# Cupin type-2 domain protein: nanobody interface notes

Phe48 is the only phenylalanine in this binding site on the target, a cupin type-2 domain-containing protein from the Terrabacteria group. It sits on a strand, close to Leu56 and Leu64, which gives the middle of the site a greasy character. Acidic residues lie around it: Glu32, Asp34, Glu54, Asp62, Asp102 and Glu103. Lys68 adds a positive charge in a nearby loop.

The binder is a nanobody. Numbering runs sequentially along each chain and does not follow an antibody scheme.

Target sequence: MHREELMSTPQSWAGIVRTPPGSASGWHHHGEYDSYIYGISGKTRLEFGPGGKESLEGEPGDVLYIPKGIVHRELALGSEEGAAFLVRVGKGEPVINVDGPDE

Starting nanobody: DVQLVESGGGLVQPGGSLRLSCAYSGSTSGIITIDWYRQAPGKERELVAGIDLLYVRGADSTNYADSVKGRFTISRDSAKNTVYLQMNSLKPEDTAVYYCNADKSYYGKYYDYWGQGTQVTVSS

The predicted pose of the binder on its target:
């Protein structure tokens, strides 16, 4: 996973994130950061909700919103490198790993 | 914590249209879905339509019960913190109290909020 920072302030971060095909994150949330994700390439599955049973798939051109404090994980689908423009707005630690999905 | 207020119900003839509104307020960070449910007298509450708020722009953010597909449309206006249910080609079977439901996730905990409901009556 490669992160290219484009802008950073005390309250925000913006950059391009590139992910290998077939990769999956662990379960996490972004604390008090709201995140906005514009898909450039590749397809992403977002899993969330009780037992991780809710899901959403983002394609290039889609905009996803990850609210502060929401536990989720993302899976890069397909056979090509994923790329997205990411903006985080908030404060504190931006990635907080957890043991599993919402109960 | 989260308040949901439904409006737009009323009396309408078969074949008519209504637009319901669900305004959400309060601690709205972390709301992931807004759903419409309905409950007719003597029946259990049933899902009518839902919209995923995490999907800000894209094709696949909505879902519908089979009984309303093609007649009802759910939509959102994020600037007004409002979700709409456009109900067309209404039938007597659509008569019910319509409830707005919000699901919220925050720091590993899941929350469920309901509005007070709005009456829809479809009658000649």

In the starting complex, CDR2 ran along the strands. The binder's Leu54 covered Phe48, Leu56, Pro67 and Ile70, while Val56 and Arg57 made backbone hydrogen bonds to Val63. CDR1 contributed Ser29 and Ile32. CDR3 reached the loops through Ser105, Tyr106, Tyr107 and Tyr110.

The structures and the rankings below are all model predictions, and none has been tested at the bench. Each candidate was compared with the parent, meaning the best design up to that point.

## Tyr110→Ile

Tyr110, in CDR3, packed on the target's Gly49 and Pro50 and hydrogen-bonded to Glu54. The mutation replaced a polar aromatic side chain with a smaller, purely greasy one. The candidate ranked worse, and the parent was kept. The model gave no reliable placement for Ile110, so the contacts do not explain the drop.

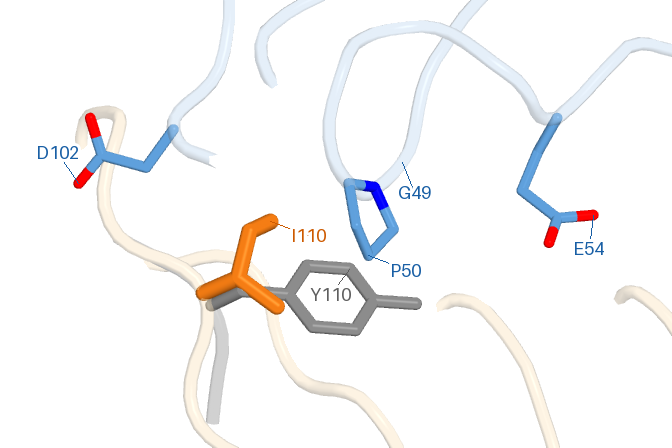
Close-up of Tyr110→Ile near the target's Gly49, Pro50, Glu54 and Asp102, with the old side chain in gray, the new one in orange and target residues in blue. Throughout, dashed lines are the polar contacts of just the one model drawn; the text follows the consensus of the predictions, so the two can differ.

## Ser105→Thr + Tyr106→Gln + Tyr110→Ile

All three positions are in CDR3. Ser105 hydrogen-bonded to Asp102. Tyr106 hydrogen-bonded to Glu32 and rested against Lys68 and Gly69. Tyr110 had the contacts described above. This combination was predicted to be deleterious, so the parent stayed in place. None of the new side chains was positioned reliably. Tyr110→Ile had also ranked worse alone and may have contributed, but the effects of the other two mutations cannot be separated.

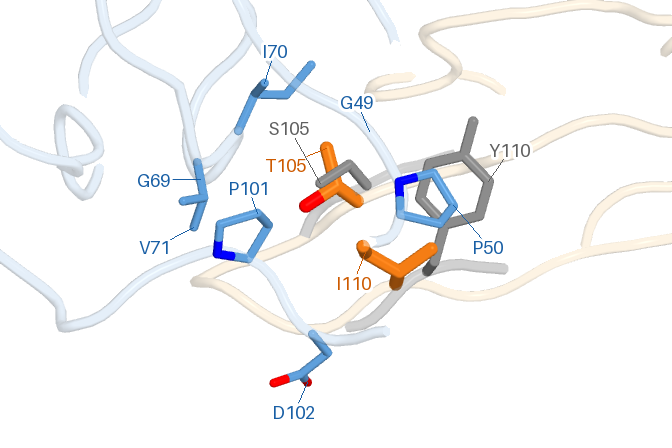
Close-up of Tyr110→Ile and Ser105→Thr near the target's Gly49, Pro50, Gly69, Ile70, Val71, Pro101 and Asp102.

## Ser29→Tyr

Ser29, in CDR1, made only a small packing contact with Lys68. Tyrosine offered a larger surface and kept a hydroxyl group. The mutation was predicted to be neutral, and the parent was retained. Tyr29 hydrogen-bonded to Asp34 and to the backbone of Lys68, and it packed on Asp34, Pro67 and Lys68. Elsewhere, Tyr107 gained a hydrogen bond to the backbone of Gly31, but Tyr106 lost its contacts with Glu32, Lys68 and Gly69. Asp52 also came close to Glu54, which carries the same charge. These losses probably offset the new contacts.

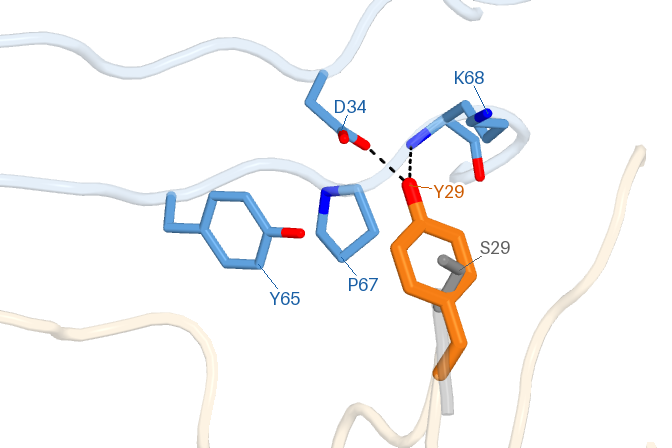
Close-up of Ser29→Tyr near the target's Asp34, Tyr65, Pro67 and Lys68.

## Ser29→Gly + Tyr55→Phe + Tyr107→Asn

This candidate changed one residue in each CDR. Ser29 packed on Lys68. Tyr55, in CDR2, packed on Leu56, Asp62 and Leu64 and hydrogen-bonded to the backbone of Glu57. Tyr107, in CDR3, packed on His29, Gly31 and Gly69, with hydrogen bonds to Glu32 and, between backbones, to Gly69. The candidate was predicted to bind worse and was not carried forward. The new residues had no dependable placement. All three replacements removed polar or aromatic groups, a plausible source of the loss, but the responsible mutation is unknown.

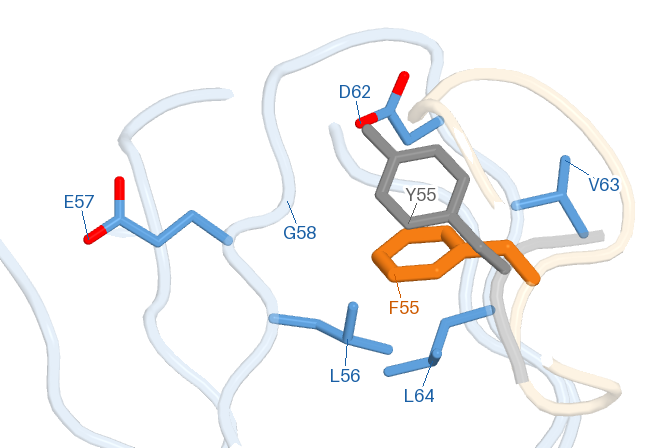
Close-up of Tyr55→Phe near the target's Leu56, Glu57, Gly58, Asp62, Val63 and Leu64.

## Tyr110→Glu

Here the CDR3 tyrosine that touched Gly49, Pro50 and Glu54 became an acid. With Glu54 nearby, charge repulsion was a reasonable concern. The ranking was about the same, and the parent did not change. Glu110 still packed on Gly49 and Pro50, although the hydrogen bond to Glu54 was gone and Ser105 lost its bond to Asp102. The retained packing may have compensated for those losses.

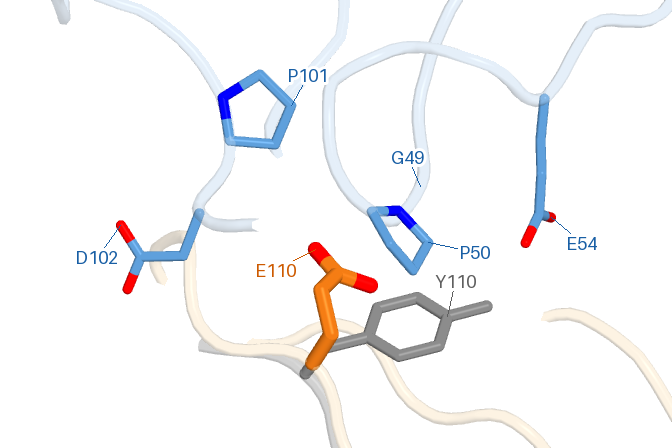
Close-up of Tyr110→Glu near the target's Gly49, Pro50, Glu54, Pro101 and Asp102.

## Ser29→Tyr + Asp52→Pro + Tyr55→Gln

Ser29 packed on Lys68, and Asp52, in CDR2, made slight contact with Phe48 and Leu56. Tyr55 packed on Leu56, Asp62 and Leu64 and bonded to the backbone of Glu57. The three mutations together ranked far better, and this candidate became the new parent.

Tyr29 again contacted Asp34, Pro67 and Lys68. Pro52 packed on Phe48. Gln55 kept its packing on Leu56 and Leu64 and its bond to the Glu57 backbone, and it added a hydrogen bond to Asp62. Thr33 now packed on Glu54, and Ser61 on Leu56. There were costs: Leu54 lost Pro67, Tyr106 lost Glu32 and Lys68, and Asp35 came near the like-charged Glu54. Replacing the acidic Asp52 with a nonpolar proline plausibly suited Phe48. Because Ser29→Tyr had been neutral alone, the gain seems to depend on the other mutations or on the combination, but their shares are unresolved.

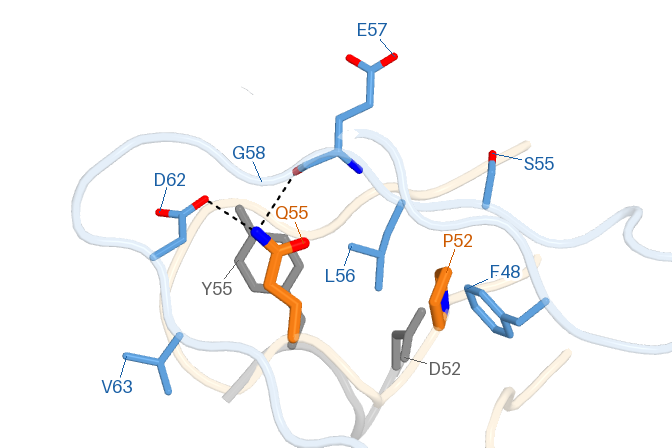
Close-up of Tyr55→Gln and Asp52→Pro near the target's Phe48, Ser55, Leu56, Glu57, Gly58, Asp62 and Val63.

## Arg57→Tyr

In the new parent, Arg57 of CDR2 packed on Val63 and shared a backbone hydrogen bond with it. Tyrosine removed the positive charge and brought in an aromatic ring. The candidate ranked far worse, leaving the parent unchanged. Tyr57 kept both contacts with Val63, so the damage appeared elsewhere: Pro52 lost Phe48, and Gln55 lost Leu56 and its bond to the Glu57 backbone. Leu54 regained Pro67. The disturbed neighbors may account for part of the penalty.

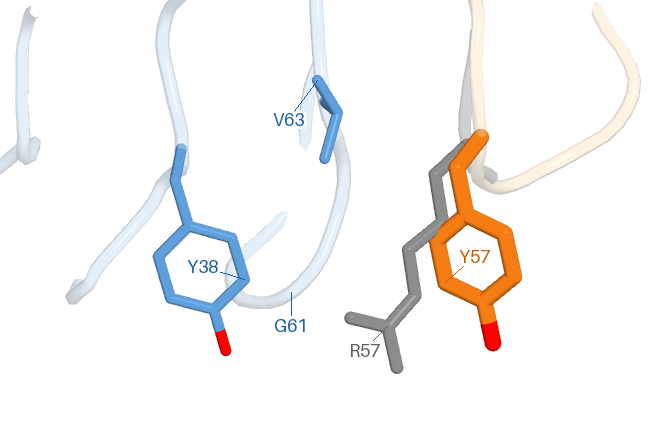
Close-up of Arg57→Tyr near the target's Tyr38, Gly61 and Val63.

## Gly58→Arg

Gly58, at the next position in CDR2, only grazed Asp62. Arginine placed a long, positively charged side chain near that acid. The mutation was predicted to be strongly deleterious, and the parent stood. The model did not settle on a placement for Arg58. Opposite charges would normally attract, so size is the likelier problem: glycine has no side chain to accommodate.

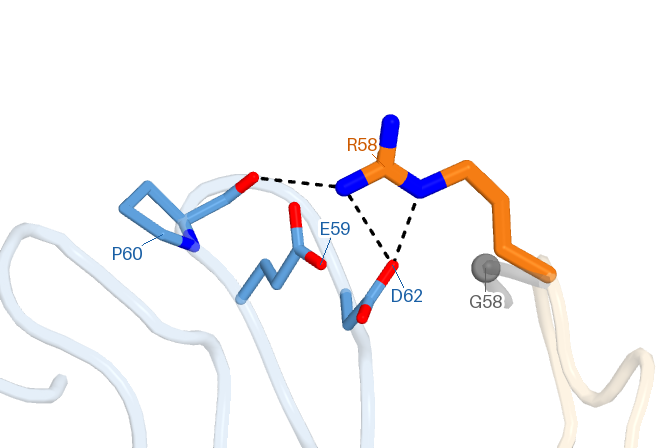
Close-up of Gly58→Arg near the target's Glu59, Pro60 and Asp62.

## Tyr106→Lys

By this stage Tyr106, in CDR3, had only a marginal contact with Gly69. Lysine exchanged the ring for a flexible, charged chain. The candidate ranked level with the parent, which was retained. Lys106 made no lasting contact with the target. The simplest inference is that little was lost because the tyrosine had been contributing little.

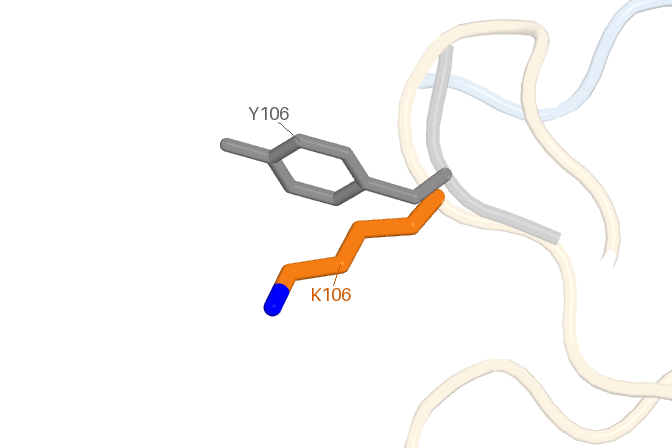
Close-up of Tyr106→Lys, with no target residue close enough to be drawn.

## Thr33→His

Thr33, in CDR1, packed on Glu54. Histidine provided a larger, aromatic side chain at the same place. It was predicted to bind worse, and the parent was kept. His33 still packed on Glu54, but Pro52 shifted its packing from Phe48 to Leu56. The bulkier ring may have disturbed the fit around Phe48.

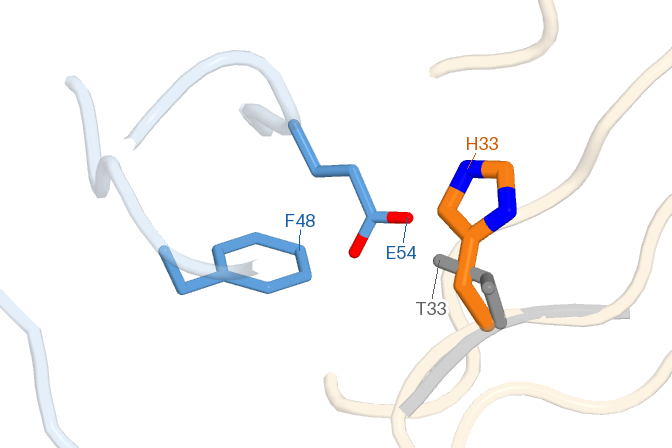
Close-up of Thr33→His near the target's Phe48 and Glu54.

## Leu54→Phe + Arg57→Lys + Tyr106→Arg

Leu54, in CDR2, packed on Phe48 and shared a backbone hydrogen bond with Tyr65. Arg57 held Val63 through packing and a backbone bond, while Tyr106 barely reached Gly69. This combination ranked far worse and was set aside. No new residue had a trustworthy placement. A positive charge at position 106 had been tolerated as lysine, which makes the CDR2 mutations more suspect without proving either one responsible.

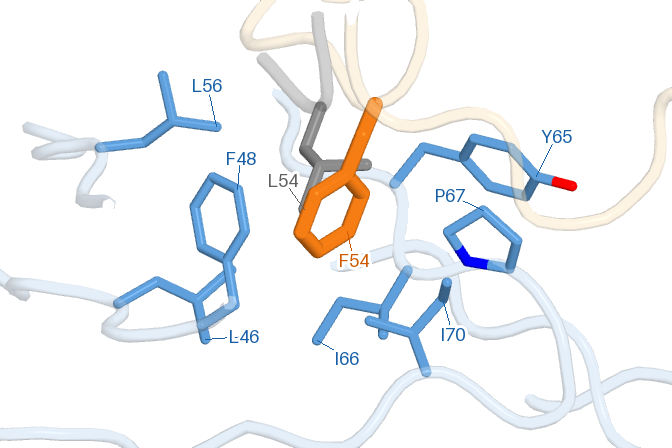
Close-up of Leu54→Phe near the target's Leu46, Phe48, Leu56, Tyr65, Ile66, Pro67 and Ile70.

## Arg57→Thr + Gly58→Val + Tyr110→Phe

Arg57 and Gly58 had the Val63 and Asp62 contacts already described. In this parent, Tyr110 hydrogen-bonded to the backbone of Gly49 and packed on Gly49, Pro50 and Asp102. The candidate was predicted to bind much worse, so the parent remained. The replacements could not be placed with confidence. Added bulk at Gly58 is a plausible contributor, since arginine there had also ranked far worse, but the three effects remain entangled.

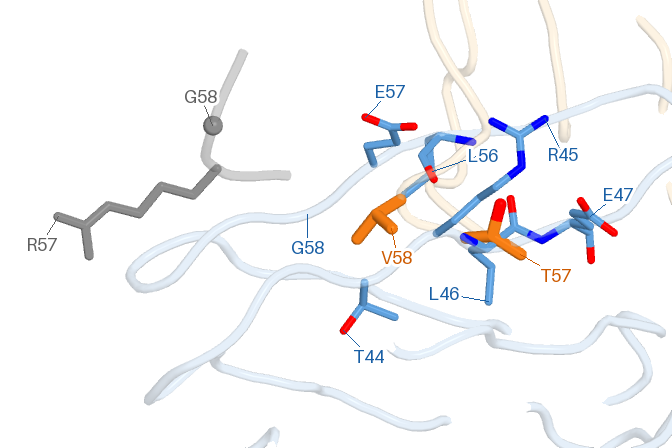
Close-up of Arg57→Thr and Gly58→Val, laid onto the earlier design's pose, near the target's Thr44, Arg45, Leu46, Glu47, Leu56, Glu57 and Gly58.

## Tyr29→Phe

Tyr29, in CDR1, hydrogen-bonded to Asp34 and to the Lys68 backbone, and it packed on Asp34, Pro67 and Lys68. Phenylalanine kept the ring but removed the hydroxyl. The result was a large drop in rank, and the tyrosine was retained in the parent. Phe29 packed only on Pro67, and Val56 lost its packing on Tyr65. Phenylalanine cannot form the side-chain hydrogen bonds that tyrosine made, a likely part of the loss in this parent.

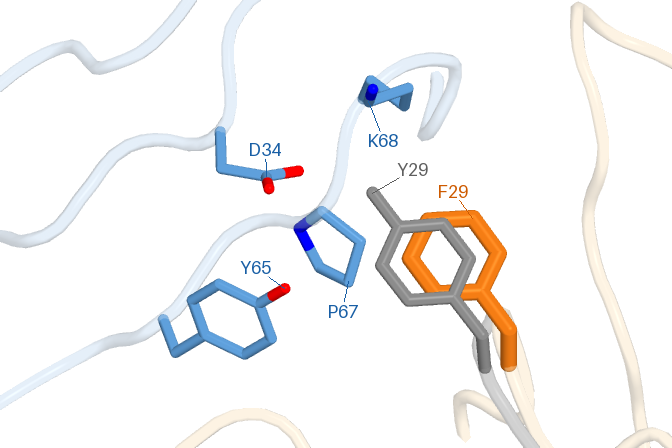
Close-up of Tyr29→Phe near the target's Asp34, Tyr65, Pro67 and Lys68.

## Leu54→Asp + Tyr107→Trp + Tyr110→Val

Leu54 covered Phe48, and Tyr110 packed on Gly49, Pro50 and Asp102 while bonding to the Gly49 backbone. Tyr107 packed on His29, Gly31 and Gly69, with hydrogen bonds to Glu32, the Gly31 backbone and, between backbones, Gly69. The candidate ranked far worse and did not replace the parent. Its new side chains lacked a reliable placement. A charged aspartate is a poor match for greasy Phe48, a probable contributor, though the other two mutations cannot be cleared.

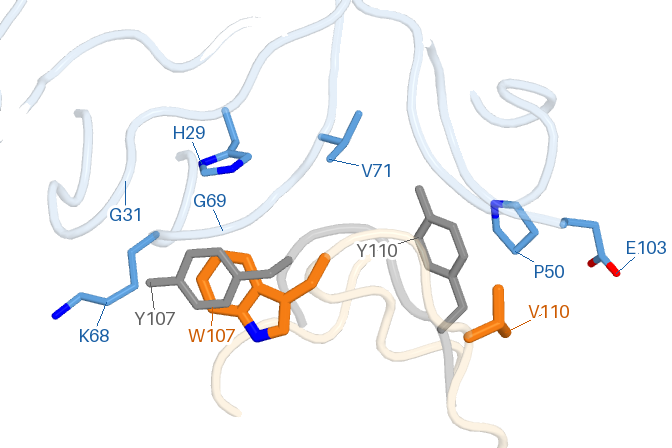
Close-up of Tyr107→Trp and Tyr110→Val, laid onto the earlier design's pose, near the target's His29, Gly31, Pro50, Lys68, Gly69, Val71 and Glu103.

## Tyr110→Ile, in the newer parent

This mutation returned in a different setting, with Tyr29, Pro52 and Gln55 present. Tyr110 packed on Gly49, Pro50 and Asp102 and bonded to the Gly49 backbone. This time isoleucine ranked better, and the candidate became the parent. Ile110 kept the packing and added Glu103. Ser105 packed on Ile70, and the backbones of Gly108 and Lys109 gained hydrogen bonds to Asp102. Gln55 lost its packing on Leu56. The extra CDR3 contacts probably outweighed the lost tyrosine bond, although they do not explain why the starting design responded differently.

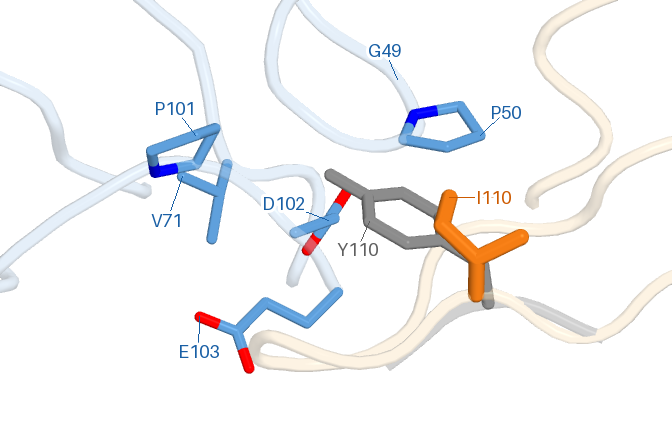
Close-up of Tyr110→Ile near the target's Gly49, Pro50, Val71, Pro101, Asp102 and Glu103.

## Leu54→Ile

Leu54 packed on Phe48 and shared a backbone hydrogen bond with Tyr65. Isoleucine is equally greasy but differently branched. Even so, the candidate was predicted to be strongly deleterious, and the parent was kept. Ile54 preserved both contacts and added Leu56, while Gln55 regained Leu56. Elsewhere, Ser61 lost its bond to the Glu57 backbone, Lys109 its backbone bond to Asp102, and Ile110 its packing on Glu103. These losses may matter, but the contacts at position 54 itself do not explain so large a drop.

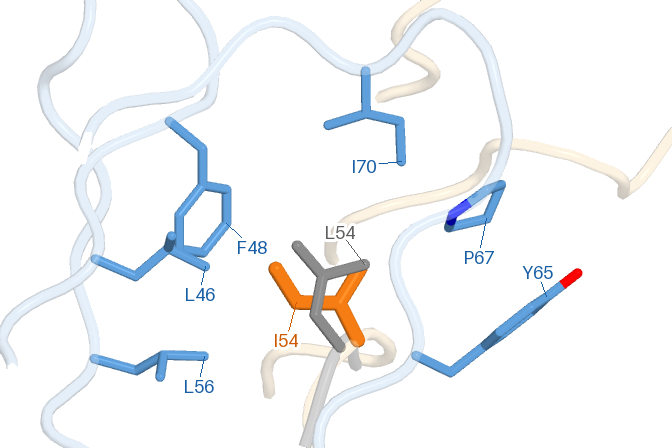
Close-up of Leu54→Ile near the target's Leu46, Phe48, Leu56, Tyr65, Pro67 and Ile70.

## Best design

The best design was the parent carrying Ser29→Tyr, Asp52→Pro, Tyr55→Gln and Tyr110→Ile. It ranked far better than the starting nanobody.

Final nanobody: DVQLVESGGGLVQPGGSLRLSCAYSGSTYGIITIDWYRQAPGKERELVAGIPLLQVRGADSTNYADSVKGRFTISRDSAKNTVYLQMNSLKPEDTAVYYCNADKSYYGKIYDYWGQGTQVTVSS

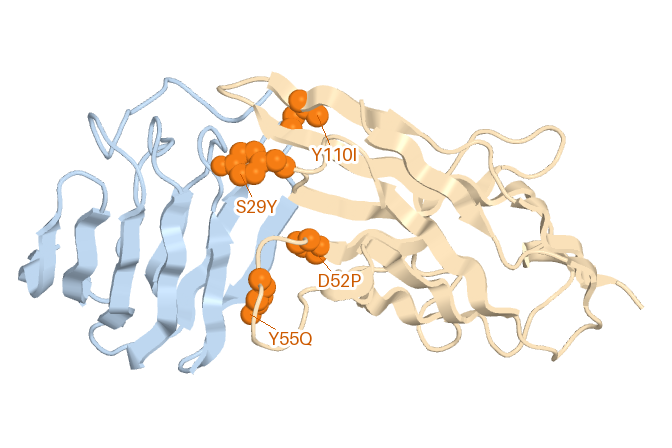
The whole final complex, with the target in pale blue, the binder in pale orange and the side chains that differ from the start as orange spheres.

## What this target wants from a binder

The predictions favor a greasy CDR2 surface over Phe48 and Leu56, supplied by Leu54 and Pro52. Leucine is the safest choice at 54: isoleucine alone ranked far worse, and the combinations containing phenylalanine or aspartate also failed. Proline at 52 and glutamine at 55 belong to a successful set, but their separate values are unknown. Gln55 offers a polar partner for Asp62.

Beside them, Val56 and Arg57 align with Val63 through backbone hydrogen bonds. Arg57 is best left alone, since tyrosine was costly even with those contacts preserved. Gly58 should stay small: arginine ranked far worse, and valine appeared in a failed combination.

In CDR1, tyrosine at 29 suits Asp34, Pro67 and Lys68. Its hydroxyl appears important in the improved design, although adding tyrosine to the starting design changed little. Thr33 is preferable to the bulkier histidine beside Glu54.

In CDR3, Tyr107 makes a broad set of contacts with His29, Gly31, Glu32 and Gly69. Its replacements failed only in combinations, so keeping it is prudent rather than proven. Position 106 tolerated lysine and has room for further exploration. Position 110 depends on context: isoleucine ranked worse in the starting design but better beside Tyr29, Pro52 and Gln55, where it packs against Gly49, Pro50, Asp102 and Glu103. A mutation rejected in one parent can therefore merit another trial after the surrounding interface changes.